Substitutions in an antibody Fv against glutathione peroxidase

The surface of glutathione peroxidase covered by this antibody fragment runs from a loop bearing a tryptophan, along a helix of alanines and charged residues, to a strand and a short stretch where leucine and methionine lie between aspartates.

Target sequence: MAVKDLVNNSIDENTVTIFSKSWCPHCKAAKALFEAKYPDVQKKIFELDLMDEGAEIQNYLYEKTGQRTVPNVFVKKEHIGGNDDTQAANKSGKLQTLINA

Starting design: VH: QVQLVQSGAEVKKPGSSVKVSCKASGYTFKGVIISWVRQAPGQGLEWIGGIRPVSGETNYNAKFQGRVTITVDKSTTTAYMELSSLRSEDTAVYFCARQYVGKFYTEDVVWGQGTTVTVSS VL: DIQMTQSPSSLSASVGDRVTITCKASQSIYFYLAWYQQKPGKAPKFLIYAASRRASGVPDRFSGSGSGTDFTLTISSLQPEDFATYFCQQLFSTPYTFGQGTKLEIK

Predicted starting complex, target first:
């Protein structure tokens, strides 16, 4: 299966999708936000550095969104961005609005 | 069931090197980090470094940067830690640990039995 | 580097006692904290992950709590096999540092 289908289906099928790397503190901070505030929301997490397809997924995400970095966060199909964007979207109430919509 | 079996005890002279092996059974390096931790006699635990076996990427505690090399042989499911320029203060028990990284957290850690390294002239 | 400070460094208690050990991080580690039990001459044993979740096979008397910088391991009713040294470890940012340990001794 092409990584394009894997990525797009995961974003479409899950309320929250996070593309992450296992050593990355910013990824851990973003994951912690969702676990603490939205524990019951359907989530899909990819640890790209622990997957054979990881680099190919990251390249596709760059093509799709313009973002090369992790964490790369999607909520209700919308591209939120990295950890700073995710924390800001939480503080503004945007995450709650998207998840409740 | 994952088990980690380490190589036997070593007695080394100052200035030499030691290479400790850590063989995993239960057979996958996917989703894991292999860490090395040491414990000097009567002391606490000190993280040396780790490797992500899938990518080969390593991270080392700066205290050991330049003296430590962590590697993996996927075909034998064995990790290695080599420490060079040994000093008497490197006398310790050296442990490997396998961290299984789940969605949000390290969800499991399995420890090897430890390898005693004694550095004396 | 994130420093992990445990309190107390040692503790005497009797079988049946409730015991509390604390661990403080020098910066927020959210809930990326593990607790380990180590008996003399043995490798550490994984007890608690994600600050509060028990590892497989760990008895209910062990519980963890906390987030951010302040964490607690509680043993609700000490058993003879619980006399050991306990370590916390942060798993947020490398190097994955440990607390200095808390030795739990029989009174």
């Amino acid at each position: 299966m092409a990584v394009k289908d894997l990525v797009n289906n995961s974003i479409d099928e899950n309320t929250v999708t996070i593309f992450s790397k296992s050593w990355c503190p910013h990824c851990k901070a973003a994951k912690a936000l969702f676990e603490a505030k939205y524990p019951d929301v359907q989530k899909k997490i990819f640890e790209l550095d622990l997957m054979d397809e990881g680099a190919e997924i990251q390249n596709y995400l760059y093509e799709k969104t313009g973002q090369r970095t992790v964490p790369n966060v999607f909520v209700k199909k919308e591209h939120i961005g990295g950890n700073d964007d995710t924390q800001a979207a939480n503080k503004s109430g945007k995450l709650q609005t998207l998840i409740n919509a | 069931q994952v088990q980690l079996v380490q190589s036997g005890a070593e007695v080394k002279k100052p200035g030499s090197s030691v290479k400790v092996s850590c063989k995993a059974s239960g057979y996958t390096f996917k989703g894991v980090i292999i860490s090395w931790v040491r414990q000097a006699p009567g002391q606490g635990l000190e993280w040396i470094g780790g490797i992500r076996p899938v990518s080969g990427e390593t991270n080392y505690n700066a205290k050991f940067q330049g003296r430590v090399t962590i590697t993996v042989d996927k075909s034998t499911t064995t990790a290695y830690m080599e420490l060079s320029s040994l000093r008497s203060e490197d006398t310790a028990v050296y442990f490997c640990a396998r961290q299984y990284v789940g969605k949000f957290y390290t969800e499991d850690v399995v420890w090897g039995q430890g390898t005693t390294v004694t550095v004396s002239s | 580097d994130i420093q992990m400070t445990q309190s107390p460094s040692s503790l005497s208690a009797s079988v049946g006692d409730r015991v509390t050990i604390t661990c403080k991080a020098s910066q927020s580690i959210y809930f990326y904290l593990a607790w380990y039990q180590q008996k003399p001459g043995k490798a550490p044993k994984f007890l608690i992950y994600a600050a509060s979740r028990r590892a497989s096979g760990v008895p209910d008397r062990f519980s963890g709590s906390g987030s951010g910088t302040d964490f607690t391991l509680t043993i609700s009713s000490l058993q003879p096999e619980d006399f050991a040294t306990y370590f916390c470890q942060q798993l947020f940012s490398t190097p994955y540092t440990f607390g200095q340990g808390t030795k739990l001794e029989i009174k």

Numbering is sequential along each chain and follows no antibody scheme. At the start, VH CDR-H2 faced target Trp23 and Asp49 to Met51, CDR-H3 reached across to target Ile45, and the VL loops lined the helix from target Pro25 to Glu35. All structures and binding outcomes here were computed by a predictive model, and none was measured.

1. In simulations of the complex, the VH S55K mutant was predicted to bind more favorably than the starting design. Ser55, in CDR-H2, had only grazed target Asp49, whereas the lysine hydrogen-bonded to the backbone of target Asp52. Its longer reach may have helped at this acidic edge, and the mutant became the incumbent, the design to beat.

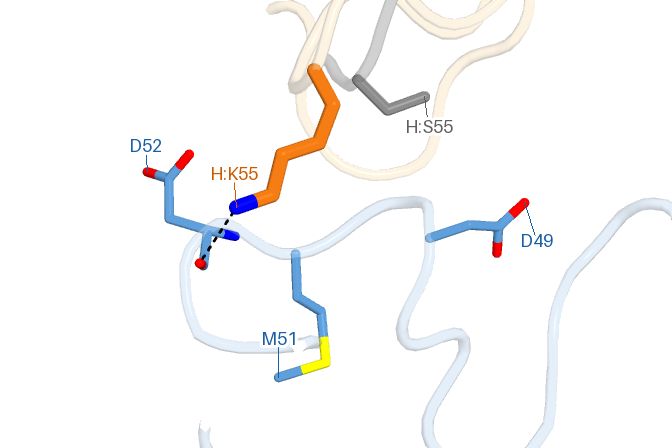
VH S55K near target Asp49, Met51 and Asp52, with the old side chain gray, the new one orange and target residues blue. Each close-up shows one of several predicted models, with close polar atoms joined by dashes; the text counts only contacts that most of the models share.

2. In a word, the prediction for VH N59S was worse. Both side chains at this CDR-H2 position rested against target Trp23, but the shorter serine lacked the asparagine's hydrogen bond to it. The bond from VH Lys55 to target Asp52 also disappeared, so either loss could have mattered. Asn59 stayed.

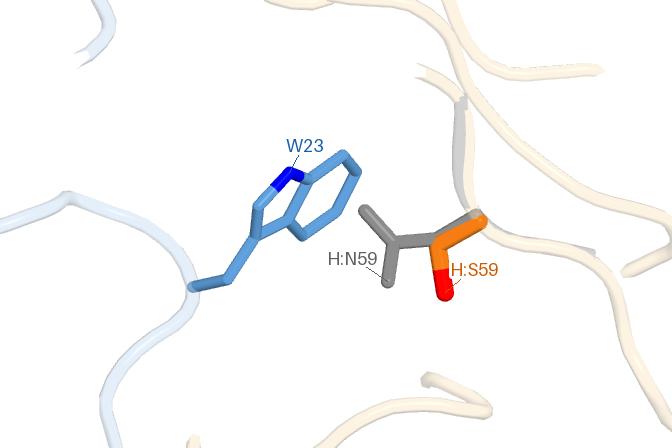
VH N59S beside target Trp23.

3. The complex with the VH R52V mutant was predicted to be far tighter than the incumbent's. Arg52, in CDR-H2, had lain against target Trp23 and Leu50 and formed a salt bridge with Asp49. Valine kept only the hydrophobic contacts, and VH Glu57 now sat near the like charge of target Asp49. A compact nonpolar side chain apparently fitted well enough to outweigh the poorer electrostatics. Val52 was carried forward.

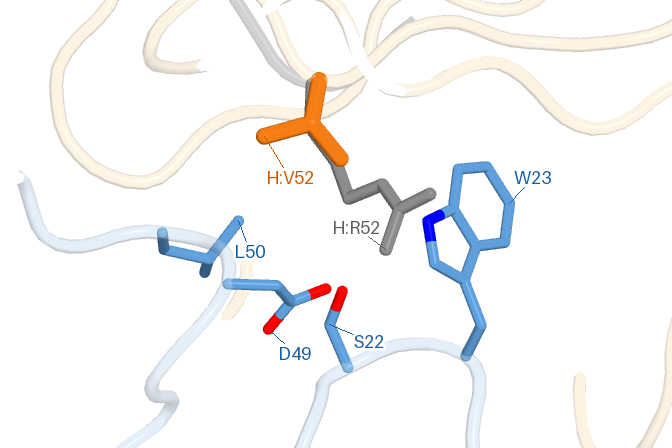
VH R52V among target Ser22, Trp23, Asp49 and Leu50.

4. Where VH V54G was made, predicted affinity was essentially preserved. Val54, in CDR-H2, had touched target Leu50 and Asp52, while glycine made no lasting contact, which suggests that this packing contributed little. The incumbent stood.

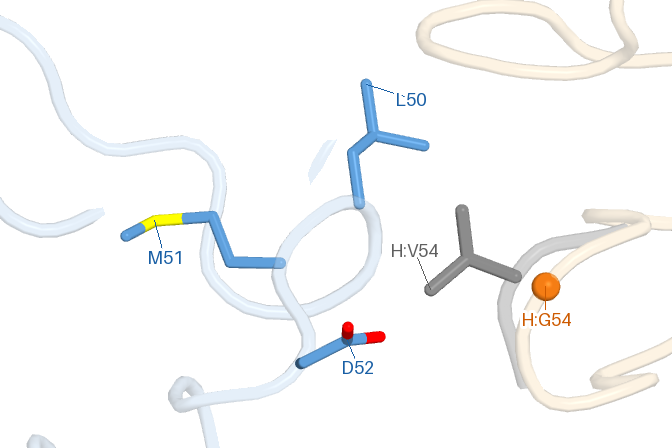
VH V54G near target Leu50, Met51 and Asp52.

5. Assessed for binding, the VH V101M mutant was predicted to hold the target about as strongly as the incumbent. Either residue at this CDR-H3 position leaned on target Leu50, and the longer methionine found no new partner. Valine was retained.

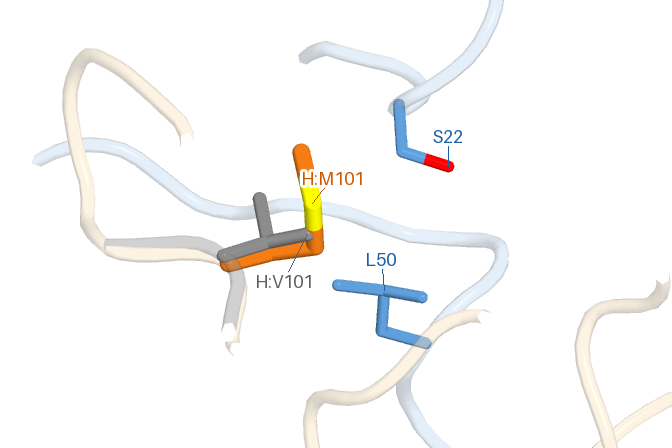
VH V101M with target Ser22 and Leu50.

6. In simulations, the VH V52W+K55I mutant was computed to bind far less favorably than the incumbent and was dropped. In CDR-H2, Trp52 hydrogen-bonded to target Ser22 and Asp49 and still met Trp23, but no longer Leu50. Ile55 lay against target Asp49, giving up the lysine's backbone hydrogen bond, which in this incumbent went to target Met51. VH Ile33 and Trp47 also lost contact with target Trp23. The bulky new ring may have disrupted the packing there, although the two substitutions were not tested apart.

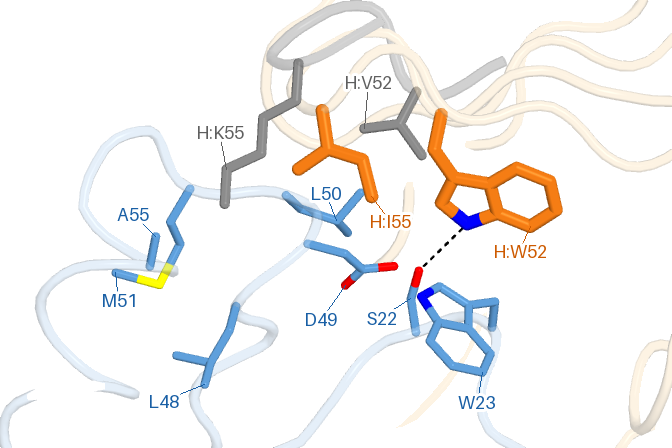
VH V52W+K55I amid target Ser22, Trp23, Asp49, Leu50 and Met51.

7. The one-word forecast for VH K55S+F104L was neutral. Ser55 lost the bond to the target Met51 backbone and merely brushed Asp49. In CDR-H3, Leu104 kept the phenylalanine's contacts with target Lys31, Glu35 and Ile45, but not Lys43. VH Glu57 newly settled against target Trp23, though the contacts did not clearly explain why returning to serine carried no evident cost. Neither substitution was kept.

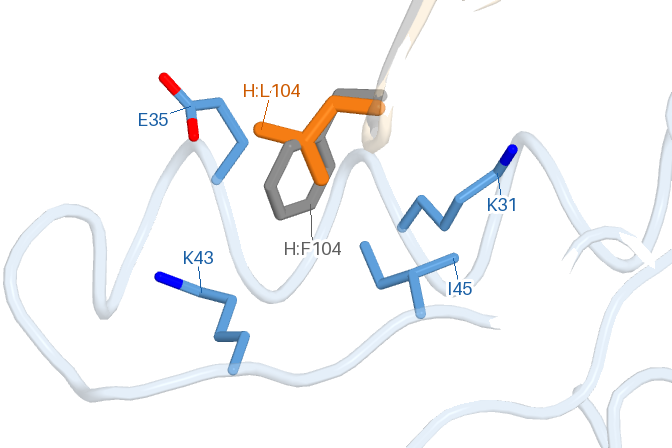
VH F104L against target Lys31, Glu35, Lys43 and Ile45.

8. The modelled complex with the VH G31W+E57W mutant was less tight than the incumbent's. In CDR-H1, Trp31 covered target Leu50 and Met51, where glycine had scarcely reached Leu50. In CDR-H2, Trp57 replaced a like-charge approach to target Asp49 with packing. These changes looked helpful, so the contacts did not account for the result. The pair was set aside.

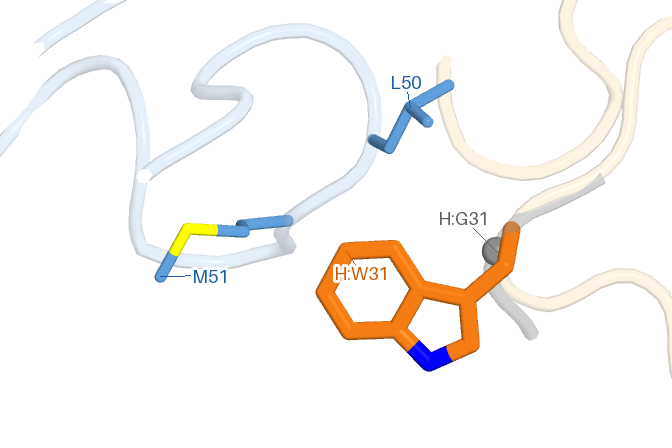
VH G31W beside target Leu50 and Met51.

9. With VL Y30F, computed affinity held steady. Both rings at this CDR-L1 position lay over target Ala29 and Ala32, so the hydroxyl seemed dispensable. The backbone of VH Lys103 gained a hydrogen bond to target Lys31 without evident benefit, and Tyr30 remained.

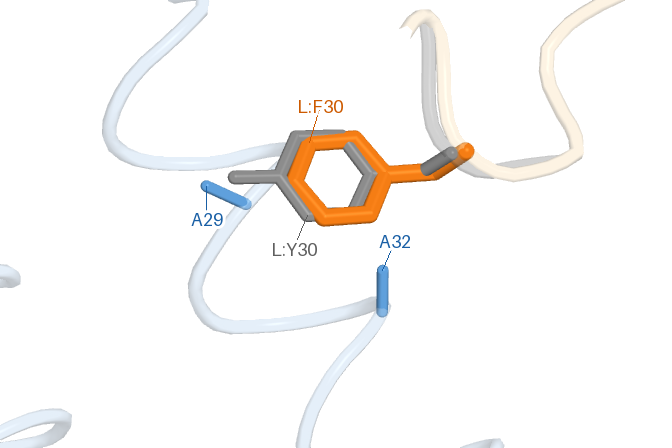
VL Y30F over target Ala29 and Ala32.

10. Binding of the VH K55T+K103S mutant was predicted to be about as strong as the incumbent's. Thr55 hydrogen-bonded to the target backbone at Asp49 instead of Met51, and Ser103, in CDR-H3, touched target Ile45 as lysine had. Neither positive charge appeared essential in this combination, and the incumbent was unchanged.

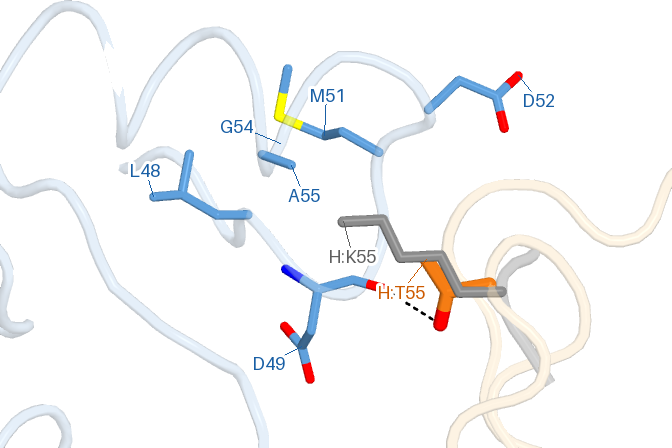
VH K55T near target Asp49, Met51 and Asp52.

11. In the simulated complex, the mutant with VH E57T + VL Y30L was predicted to bind less favorably than the incumbent and was not kept. VH Thr57 removed the like charge near target Asp49 but hardly reached Trp23. VL Leu30 retained target Ala29 and lost Ala32. A ring may span those alanines better, or Glu57 may have been more useful than it looked, since both mutants that replaced it fared worse. Neither cause was isolated.

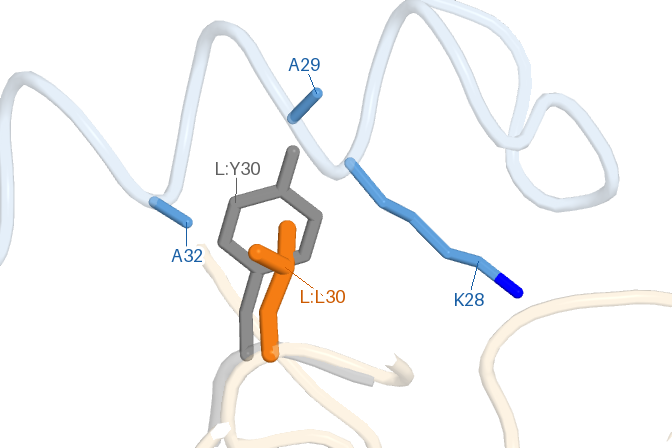
VL Y30L with target Lys28, Ala29 and Ala32.

12. Neutral best summed up the prediction for VH V54F. Phenylalanine added target Met51 to the valine's contacts with Leu50 and Asp52. With glycine, valine and phenylalanine all faring alike, this CDR-H2 position seemed indifferent to size. Valine stayed.

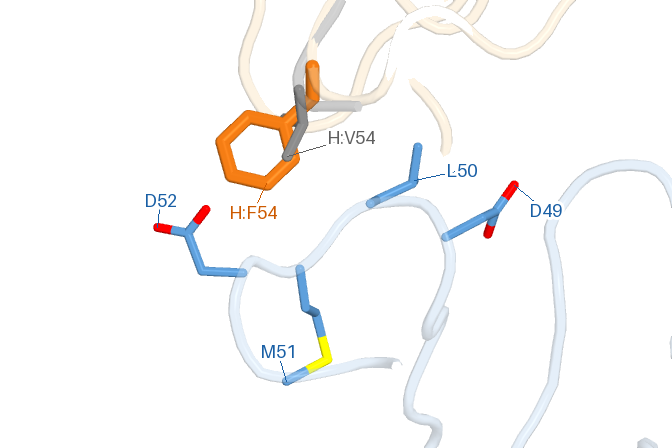
VH V54F alongside target Asp49, Leu50, Met51 and Asp52.

13. The VH I33L complex was computed to be about as tight as the incumbent's. Both isomers at this CDR-H1 position nestled against target Trp23, so the branching probably mattered little. A new hydrogen bond from VH Glu57 to that tryptophan brought no clear gain, and Ile33 was retained.

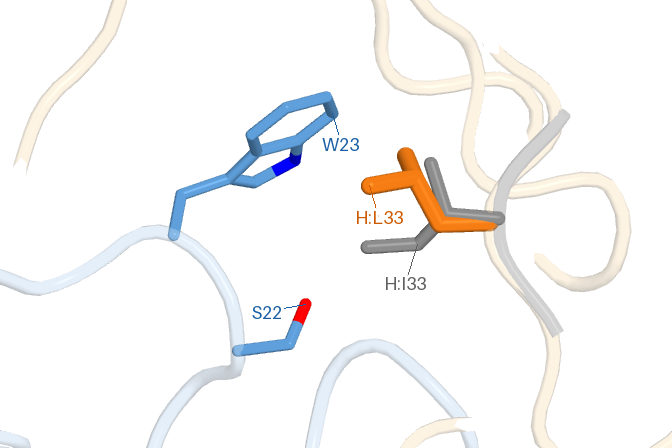
VH I33L next to target Ser22 and Trp23.

14. Where VH G31R + VL F31K were made, predicted affinity climbed. VH Arg31 lay against target Leu50, which glycine had only skimmed. In CDR-L1, VL Lys31 gave up the phenylalanine's contacts with target Ala32 and Glu35 and found no stable partner, while VH Tyr105 now met Glu35 and hydrogen-bonded to it. Removing the ring may have made room for that tyrosine, but the credit could not be assigned to either substitution. This mutant became the incumbent.

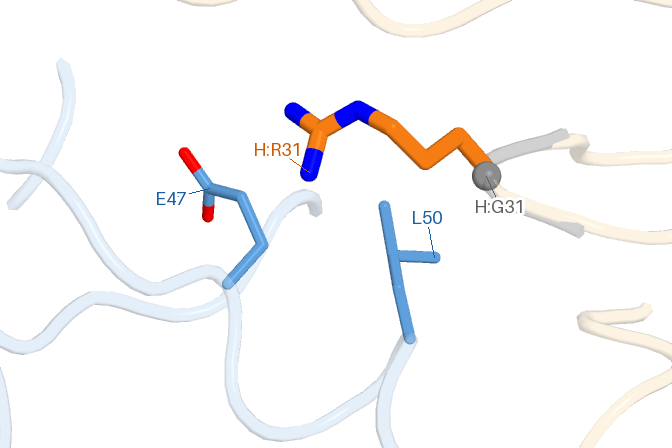
VH G31R near target Glu47 and Leu50.

15. The VH K103E mutant was expected to bind about as strongly as the new incumbent. Lys103, in CDR-H3, had touched target Lys43 and Ile45 and hydrogen-bonded to the Lys43 backbone. Glutamate kept Ile45 and bonded through its own backbone to target Lys31. Charge seemed unimportant here, and the substitution was not adopted.

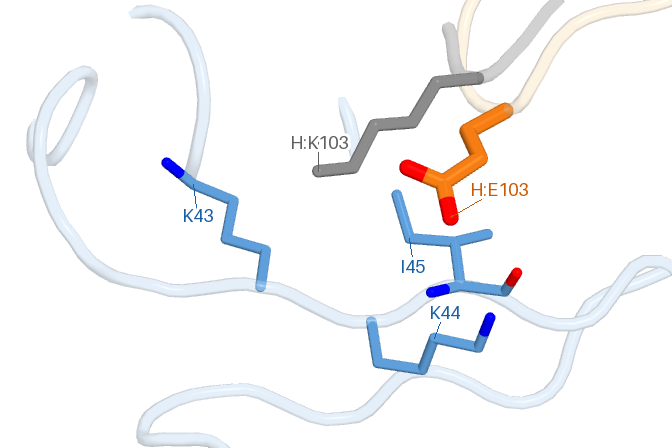
VH K103E with target Lys43, Lys44 and Ile45.

The best design overall was mutant 14, carrying VH G31R+R52V+S55K and VL F31K. It was predicted to bind far better than the start, with a confidently modelled interface.

Final design: VH: QVQLVQSGAEVKKPGSSVKVSCKASGYTFKRVIISWVRQAPGQGLEWIGGIVPVKGETNYNAKFQGRVTITVDKSTTTAYMELSSLRSEDTAVYFCARQYVGKFYTEDVVWGQGTTVTVSS VL: DIQMTQSPSSLSASVGDRVTITCKASQSIYKYLAWYQQKPGKAPKFLIYAASRRASGVPDRFSGSGSGTDFTLTISSLQPEDFATYFCQQLFSTPYTFGQGTKLEIK

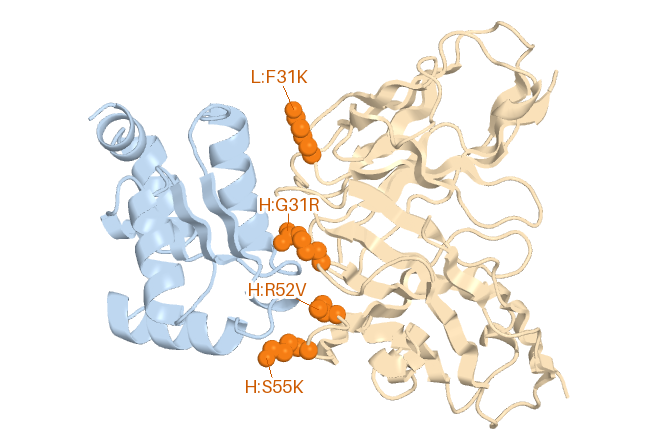
The whole final complex, with the target pale blue, the binder pale orange and side chains that differ from the start as orange spheres.

The predictions favor a binder that closely surrounds target Trp23, using VH Ile33, Trp47, Val52 and Asn59 with VL Thr94 and Tyr96. The clearest preference was for a compact hydrophobic side chain at VH 52, touching both target Trp23 and Leu50. Asparagine was preferred to serine at VH 59. Lysine at VH 55 helped when introduced alone, although smaller polar residues were tolerated in pairs.

Along the helix, VL Tyr32, Leu91, Phe92 and Tyr96 held target Lys28, while VL Arg53 and VH Tyr105 engaged target Glu35; none of these was varied. The predictions also favor VH Arg31 together with VL Lys31, accept tyrosine or phenylalanine at VL 30, and leave latitude at VH 54, 101 and 103. They argue against bulk at VH 52, even when it offers a salt bridge or hydrogen bonds, and suggest caution in replacing VH Glu57 merely because it sits near a like charge.